Target, a DUF7006 family protein from Enterococcus faecium (possibly a single domain of it): METNNFKTQYIDRFVVLKEQILQEQDFEIYNYVLELQKELINAIEKISKDTFWHVFPKILAVDSKISLLEKLFPLRKEFQLRGIHLINLIEKDYRTFNKENFGYNLTERCVSSIIFFVD

Starting design, a 64-residue minibinder: MSKFEVLFELSRRRVDVIVDLLRNGENSEEFDRKIDKIAKAMKYVFENDPSDDELERILEEVLQ

This is the structural model for those sequences.
């Protein structure tokens, strides 16, 4: 998969997500999205034949965080996941989650979580 | 479907399972089994570089 293909896939997703968040004036989450976009672009730009396996886990992690944000941001008020609370939920997905937040441990069983800690 | 596209699909399926738990209050044992199945599939794909036929079977098992 080529570098431009990754960038093309995410351009529209980031535009839509940023517009939704800014319309609601949720500046904490807006800044979080800007950091995710920066992390994604930096990782994609480092892709080469020699570095792919070092950077792919980072790309997969950001994709997962964007995907979770895309699905949860429209529902955030219903679940009381506004601002830092939504960010904390997304970031805990790559660490051991305690049962207090989800009722169950969303463990580091996901390969992406393990890969990111090793990188 | 390439190894990398399979990993993205598995990761996105995991996100769907998390969202379903939050929305529906899914049974915790069922949630844990679904997440573990996806995590094991992702680990296998990452560590073993499966054939295209294996990748298709892995996706079918997880998505269905």
């Amino acid at each position: 998969m080529e570098t431009n293909n990754f960038k093309t896939q995410y351009i529209d997703r980031f535009v839509v997500l940023k517009e939704q968040i800014l319309q609601e004036q949720d500046f904490e989450i807006y800044n979080y999205v800007l950091e995710l976009q920066k992390e994604l672009i930096n990782a994609i730009e480092k892709i080469s034949k020699d570095t792919f396996w070092h950077v792919f886990p980072k790309i997969l992690a950001v994709d997962s965080k964007i995907s979770l944000l895309e699905k949860l941001f429209p529902l955030r008020k219903e679940f009381q996941l506004r601002g830092i609370h939504l960010i904390n939920l997304i970031e805990k997905d790559y660490r051991t989650f305690n049962k207090e937040n989800f009722g169950y441990n969303l463990t580091e069983r996901c390969v992406s979580s393990i890969i990111f800690f090793v990188d | 479907m390439s190894k990398f596209e399979v990993l993205f699909e598995l990761s996105r399926r995991r996100v769907d399972v998390i969202v379903d738990l939050l929305r529906n209050g899914e049974n915790s044992e069922e949630f844990d089994r679904k997440i573990d199945k996806i995590a094991k599939a992702m680990k296998y794909v990452f560590e073993n570089d499966p054939s295209d036929d294996e990748l298709e079977r892995i996706l079918e098992e997880v998505l269905q």

The site lay mostly on the target's helices. At one end were Phe52, Trp53, Phe56 and Leu60; the middle held Asp63, Ser64, Lys71 and the nearby Asp93; and Leu68, Leu72 and Phe79 continued the nonpolar surface. The binder's first helix ran along this stretch, with its second helix alongside. Binding was never measured, and every structure and outcome here is a computed prediction.

## Variant 1: K3R, V15T

K3R with V15T gave a better predicted binder than the starting design. Both mutations were in the first helix. Arg3 rested on the target's Trp53, as lysine had. Val15 had touched the target's Ser67, Leu68 and Lys71; threonine, similar in shape but carrying a hydroxyl, stayed against Leu68 and hydrogen-bonded to Lys71.

The pose also shifted, bringing binder Phe4 onto target Phe6 and binder Leu7 onto target Trp53, while binder Arg14 lost its hydrogen bond to target Ser64. Neither mutation could be credited separately. This variant became the parent.

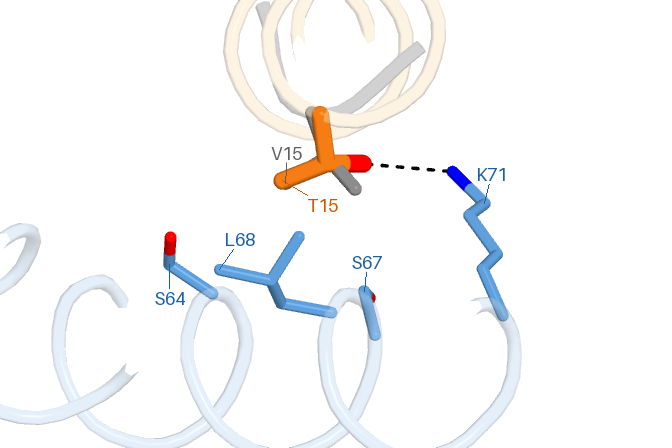
V15T beside the target's Ser64, Ser67, Leu68 and Lys71, with the old side chain gray, the new one orange and target residues blue. Throughout, dashed lines are the polar contacts of just the one model drawn; the description keeps to bonds found in a majority of the models.

## Variant 2: L7R, L22F

With L7R and L22F, the design was a far poorer predicted binder, and it had no reliable placement on the target. In the parent, Leu7 lay against the target's Trp53 and Phe56, and Leu22, at the other end of the first helix, against Leu72, Phe79 and Leu89. A charge in the first patch or a rigid ring in the second could have been responsible.

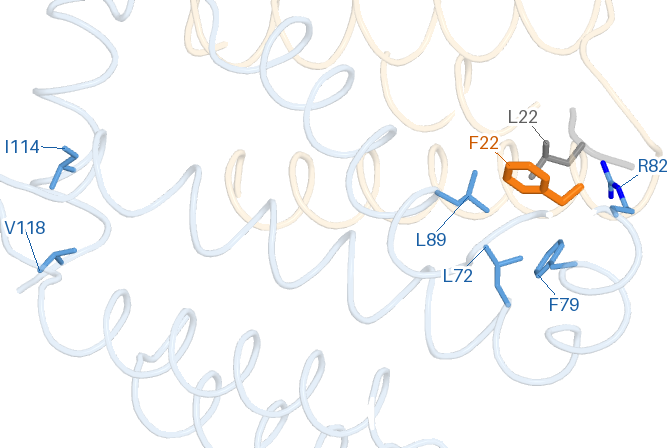
L22F with the target's Leu72, Phe79, Arg82 and Leu89.

## Variant 3: L7I, D16Y

The pair L7I and D16Y made a much poorer predicted binder, whose position remained uncertain. Isoleucine branches closer to the backbone than leucine and may have fitted differently against the target's Trp53 and Phe56. Tyrosine removed the negative charge that had paired Asp16 with the target's Lys71. The two effects could not be separated.

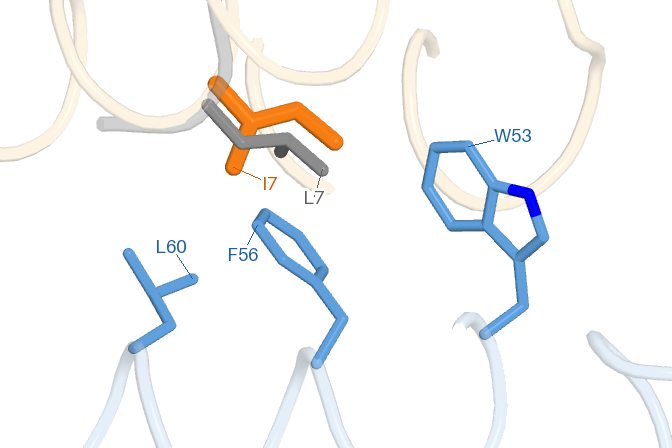
L7I near the target's Trp53, Phe56 and Leu60.

## Variant 4: R14H, L21K

Combining R14H and L21K produced a far poorer predicted binder with no dependable docking arrangement. Arg14 had formed a salt bridge with the target's Asp93 and leaned on Phe97, whereas Leu21 had no consistent partner on the target. Histidine, shorter and mostly neutral, was the likelier cause, although lysine at 21 might have disturbed the binder's own fold.

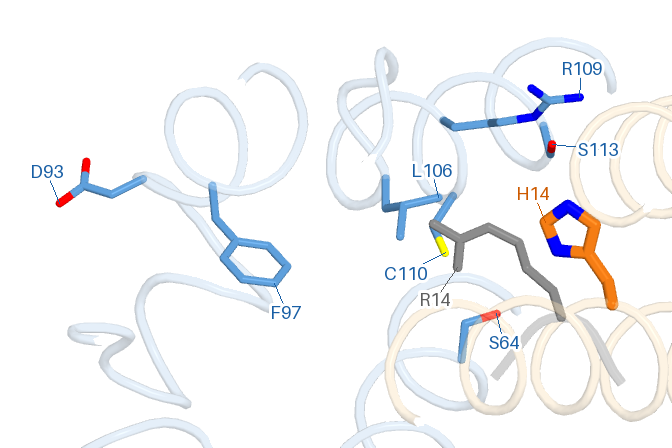
R14H with the target's Ser64, Asp93 and Phe97.

## Variant 5: V19W, L21Y

The variant carrying V19W and L21Y was a much poorer predicted binder, and how it would sit was unresolved. Val19 had fitted against the target's Lys71 and Leu72, where tryptophan may have been too bulky. Leu21 had made no lasting target contact, but a contribution from the tyrosine could not be excluded.

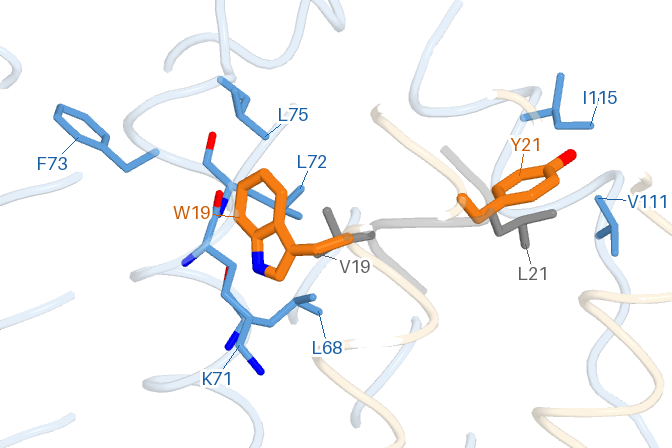
V19W and L21Y laid onto the parent's pose, near the target's Leu68, Lys71, Leu72 and Leu75.

## Variant 6: R14L, K43W

R14L and K43W together yielded a poorer predicted binder. Leu14 kept neither the arginine's salt bridge to target Asp93 nor its contact with Phe97. On the second helix, Lys43 had only grazed the target's Gly103, while Trp43 settled against Phe102. The binder moved, taking its Ile18 off target Leu68 and its Leu22 off target Phe79. The new aromatic contact apparently did not make up for these losses.

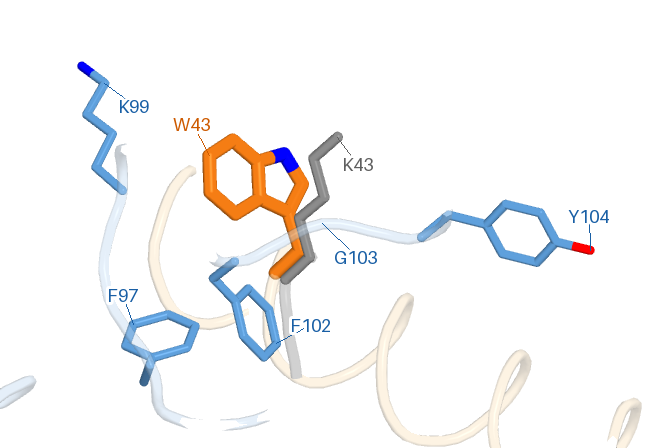
K43W near the target's Phe97, Phe102 and Gly103.

## Variant 7: F4P

F4P alone made the design a better predicted binder. Phe4 had touched the target's Phe6, Phe52, Trp53 and Phe56. Proline gave up Phe6 but kept the others, and binder Phe46 gained contact with target Leu60. Proline is well tolerated in the first turn of a helix, and its compact ring stacks readily on aromatic faces, which may explain the gain. This variant became the parent.

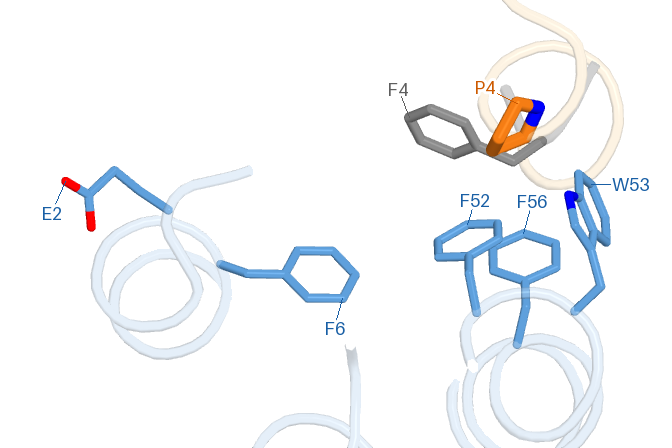
F4P with the target's Phe6, Phe52, Trp53 and Phe56.

## Variant 8: I18K

A poorer predicted binder resulted from I18K. Ile18 had rested on the target's Leu68; lysine instead formed a salt bridge with Asp93, and binder Arg14 lost its own bridge to that aspartate. Binder Leu22 also lost contact with target Leu89 and a backbone hydrogen bond to Arg82, although binder Thr15 and Arg23 gained packing. In this background, lysine seemed to trade one salt bridge for another at the cost of nonpolar contact.

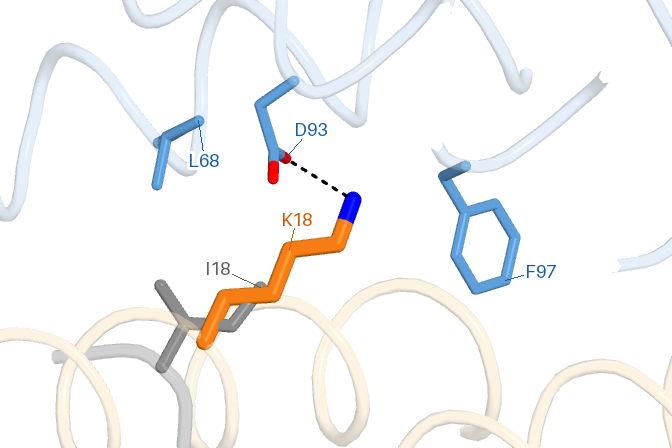
I18K among the target's Leu68, Asp93 and Phe97.

## Variant 9: D16H

The single mutation D16H left a far poorer predicted binder. Aspartate had formed a salt bridge with the target's Lys71, which histidine merely brushed. Smaller contacts came and went elsewhere, including the loss of binder Phe46 against target Phe102. Together with variant 3, this suggested that Lys71 needed a negative partner at position 16.

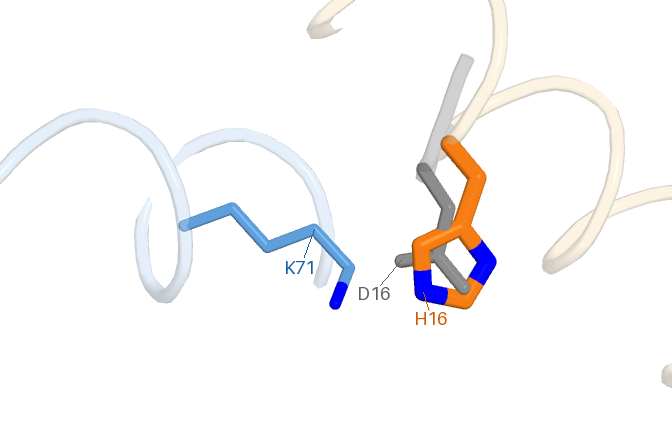
D16H beside the target's Lys71.

## Variant 10: F8L, R12L, L22I, M42E

Introducing F8L, R12L, L22I and M42E gave a much poorer predicted binder that could not be placed with confidence. Phe8 had covered the target's Phe6, Phe56, Leu60 and Asp63, and Arg12 had paired with Asp63. Leu22 had occupied the target's Leu72, Phe79 and Leu89 patch, and Met42, on the second helix, had lain on Phe97. Removing a salt bridge and putting an acid beside an aromatic ring were both plausible costs, but no mutation was isolated.

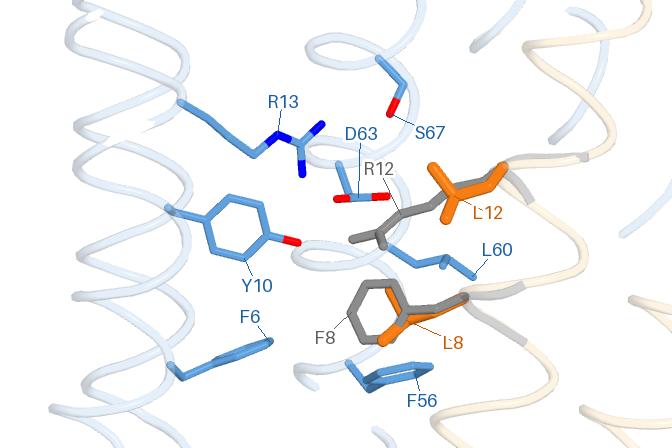
F8L and R12L laid onto the parent's pose, near the target's Phe56, Leu60, Asp63 and Arg13.

## Variant 11: P4D, F46H

P4D plus F46H was a far poorer predicted binder. Asp4 still touched the target's Phe52, Trp53 and Phe56, but placed a charge against their rings. Phe46, on the second helix, had spanned a broad nonpolar surface including the target's Trp53, Phe56, Pro57, Leu60 and Phe102; histidine only skimmed Trp53 and Pro57. Both mutations added polarity to a hydrophobic region, and either could have driven the decline.

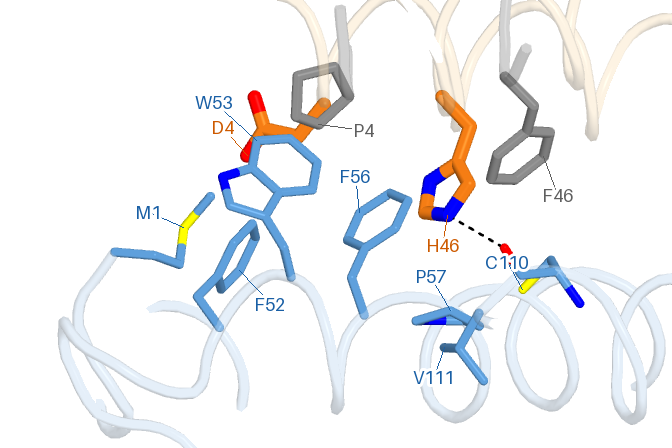
F46H and P4D with the target's Phe52, Trp53, Phe56 and Pro57.

## Variant 12: R23K

As a predicted binder, R23K was about equal to the parent. Lysine lay against the target's Leu75 just as arginine had, suggesting that the hydrocarbon stem they share was sufficient. The parent was retained.

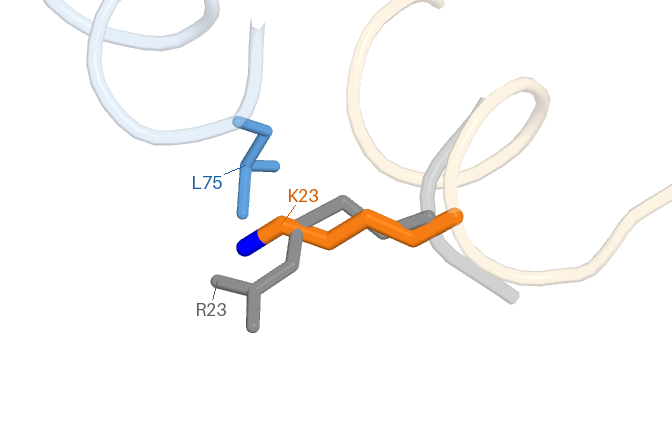
R23K beside the target's Leu75.

## Variant 13: F8A

F8A was a poorer predicted binder. Where phenylalanine had reached the target's Phe6, Phe56, Leu60 and Asp63, alanine made only a glancing contact with Leu60. Binder Phe46 also came away from target Phe56. A methyl group was probably too small to cover this surface.

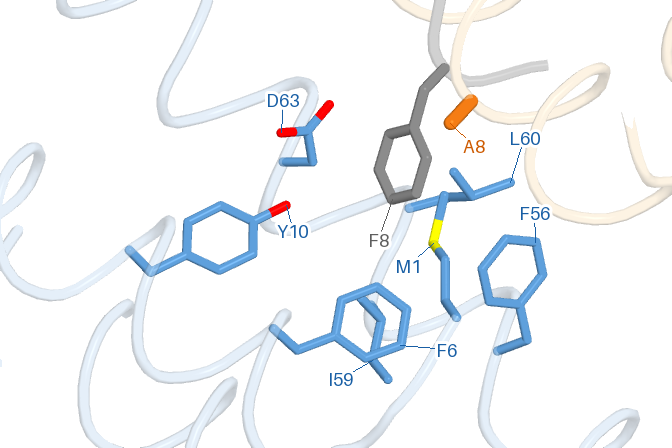
F8A near the target's Phe6, Phe56, Leu60 and Asp63.

## Variant 14: F8Y

With F8Y, the design was neither a better nor a poorer predicted binder to any clear degree. Tyrosine preserved the ring's contacts with the target's Phe6, Phe56, Leu60 and Asp63 and added a hydrogen bond to Tyr10. That bond may only have repaid the cost of taking the hydroxyl out of water. The parent stayed unchanged.

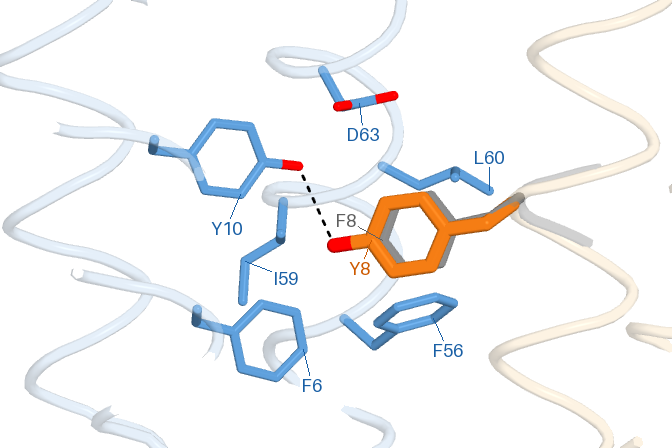
F8Y with the target's Tyr10, Phe56, Leu60 and Asp63.

## Variant 15: F8M, T15V, I18K, K43R

Together, F8M, T15V, I18K and K43R produced a better predicted binder. Met8 gave up the target's Phe6 but still covered Phe56, Leu60 and Asp63. Restored Val15 added the target's Ser64 to threonine's contacts with Ser67 and Leu68. Arg43 only grazed the target's Asn101 and Phe102, on which lysine had rested, and Asn105.

Lys18 again left target Leu68 for Asp93, but this time binder Arg14 kept its salt bridge there and regained its hydrogen bond to Ser64. Binder Arg23 and Ile35 picked up target Phe79 and Phe97, respectively, while binder Val19 left Leu72 and Phe46 left Phe56. Since I18K alone had been unfavorable, its effect may have depended on its neighbors, or the other mutations may have outweighed it. This variant became the parent.

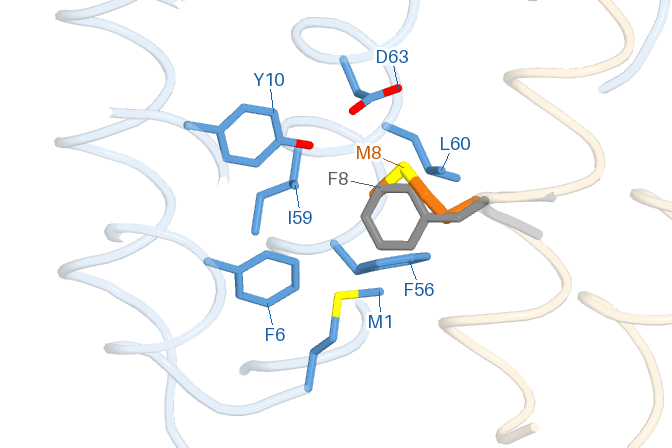
F8M with the target's Phe6, Phe56, Leu60 and Asp63.

## Variant 16: R12S, L22A

A much poorer predicted binder came from R12S with L22A. Serine removed a possible repulsion from the target's Arg13, but also the salt bridge to Asp63, and found no stable partner. Ala22 touched the target's Phe79 but lacked leucine's contacts with Leu72 and Leu89. Binder Arg14 also lost its hydrogen bond to target Ser64. Either shortened side chain could have accounted for the drop.

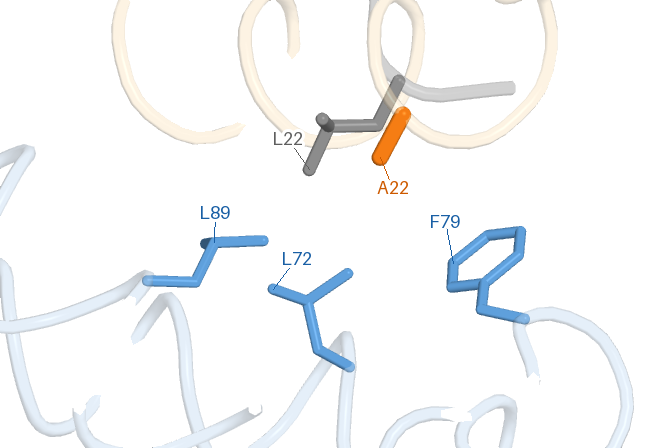
L22A among the target's Leu72, Phe79 and Leu89.

## Variant 17: L7F, R14M, A39G, F46Y

The set L7F, R14M, A39G and F46Y made a far poorer predicted binder. Phe7 kept the target's Phe56 but exchanged Trp53 for Leu60 and Phe102. Met14 stayed on the target's Phe97 without arginine's bonds to Ser64 and Asp93. Ala39 had touched the target's Phe97 and Asn101, whereas glycine, which also tends to destabilize helices, scarcely reached Asn101. Tyr46 remained on target Trp53. The lost polar bonds were a plausible cause, though not an isolated one.

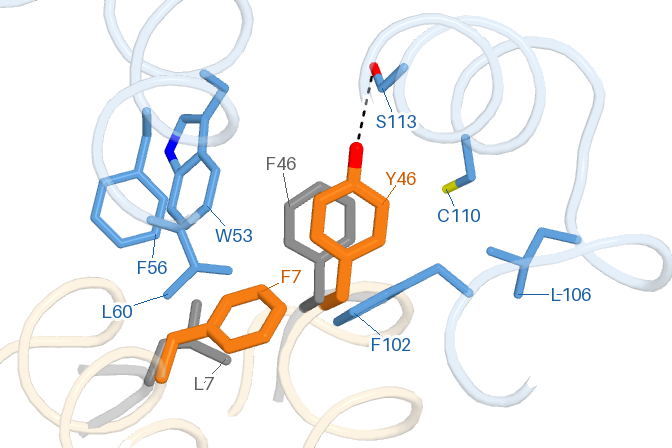
F46Y and L7F near the target's Trp53, Phe56, Leu60 and Phe102.

## The resulting design

Variant 15 was the best overall: MSRPEVLMELSRRRVDVKVDLLRNGENSEEFDRKIDKIAKAMRYVFENDPSDDELERILEEVLQ

It carried K3R, F4P, F8M, I18K and K43R, with position 15 back to valine. It was a far better predicted binder than the starting design, and its interface was modelled with confidence.

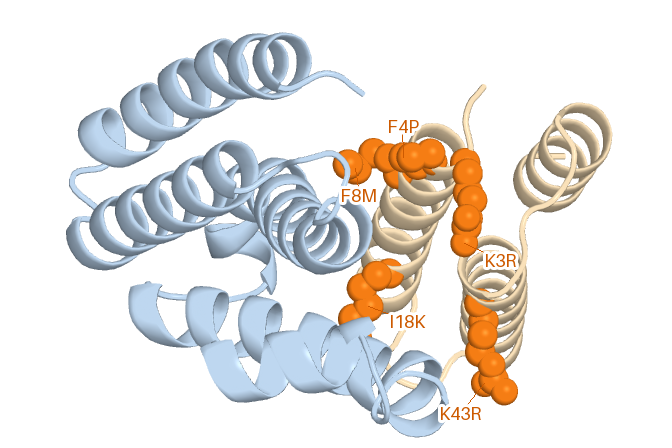
The whole final complex, with the target pale blue, the binder pale orange and side chains that differ from the start as orange spheres.

## What the predictions favored

The predictions favored nonpolar cover at both ends of the site. Around the target's Phe52, Trp53, Phe56 and Leu60, this meant proline at binder position 4, leucine at 7, phenylalanine at 46 and a sizeable side chain at 8, where methionine, phenylalanine or tyrosine served and alanine fell short. Farther along, binder Val15, Val19 and Leu22 met the target's Leu68, Lys71 and Leu72, while Ile35, Ala39 and Met42 rested on its Phe97. Position 23 accepted arginine or lysine.

In the middle, the predictions favored complementary charges: binder Asp16 for target Lys71, Arg12 for Asp63 and Arg14 for Asp93. Lysine at 18 appeared in an improved design only when Arg14 also kept its bridge. The evidence was clearest for Asp16, since positions 7, 12, 14, 19, 22 and 46 were changed only in combinations. With that caveat, the predictions argued against removing these salt bridges, putting charges into the aromatic patches, shrinking the nonpolar anchors or adding bulky rings at 19 and 22.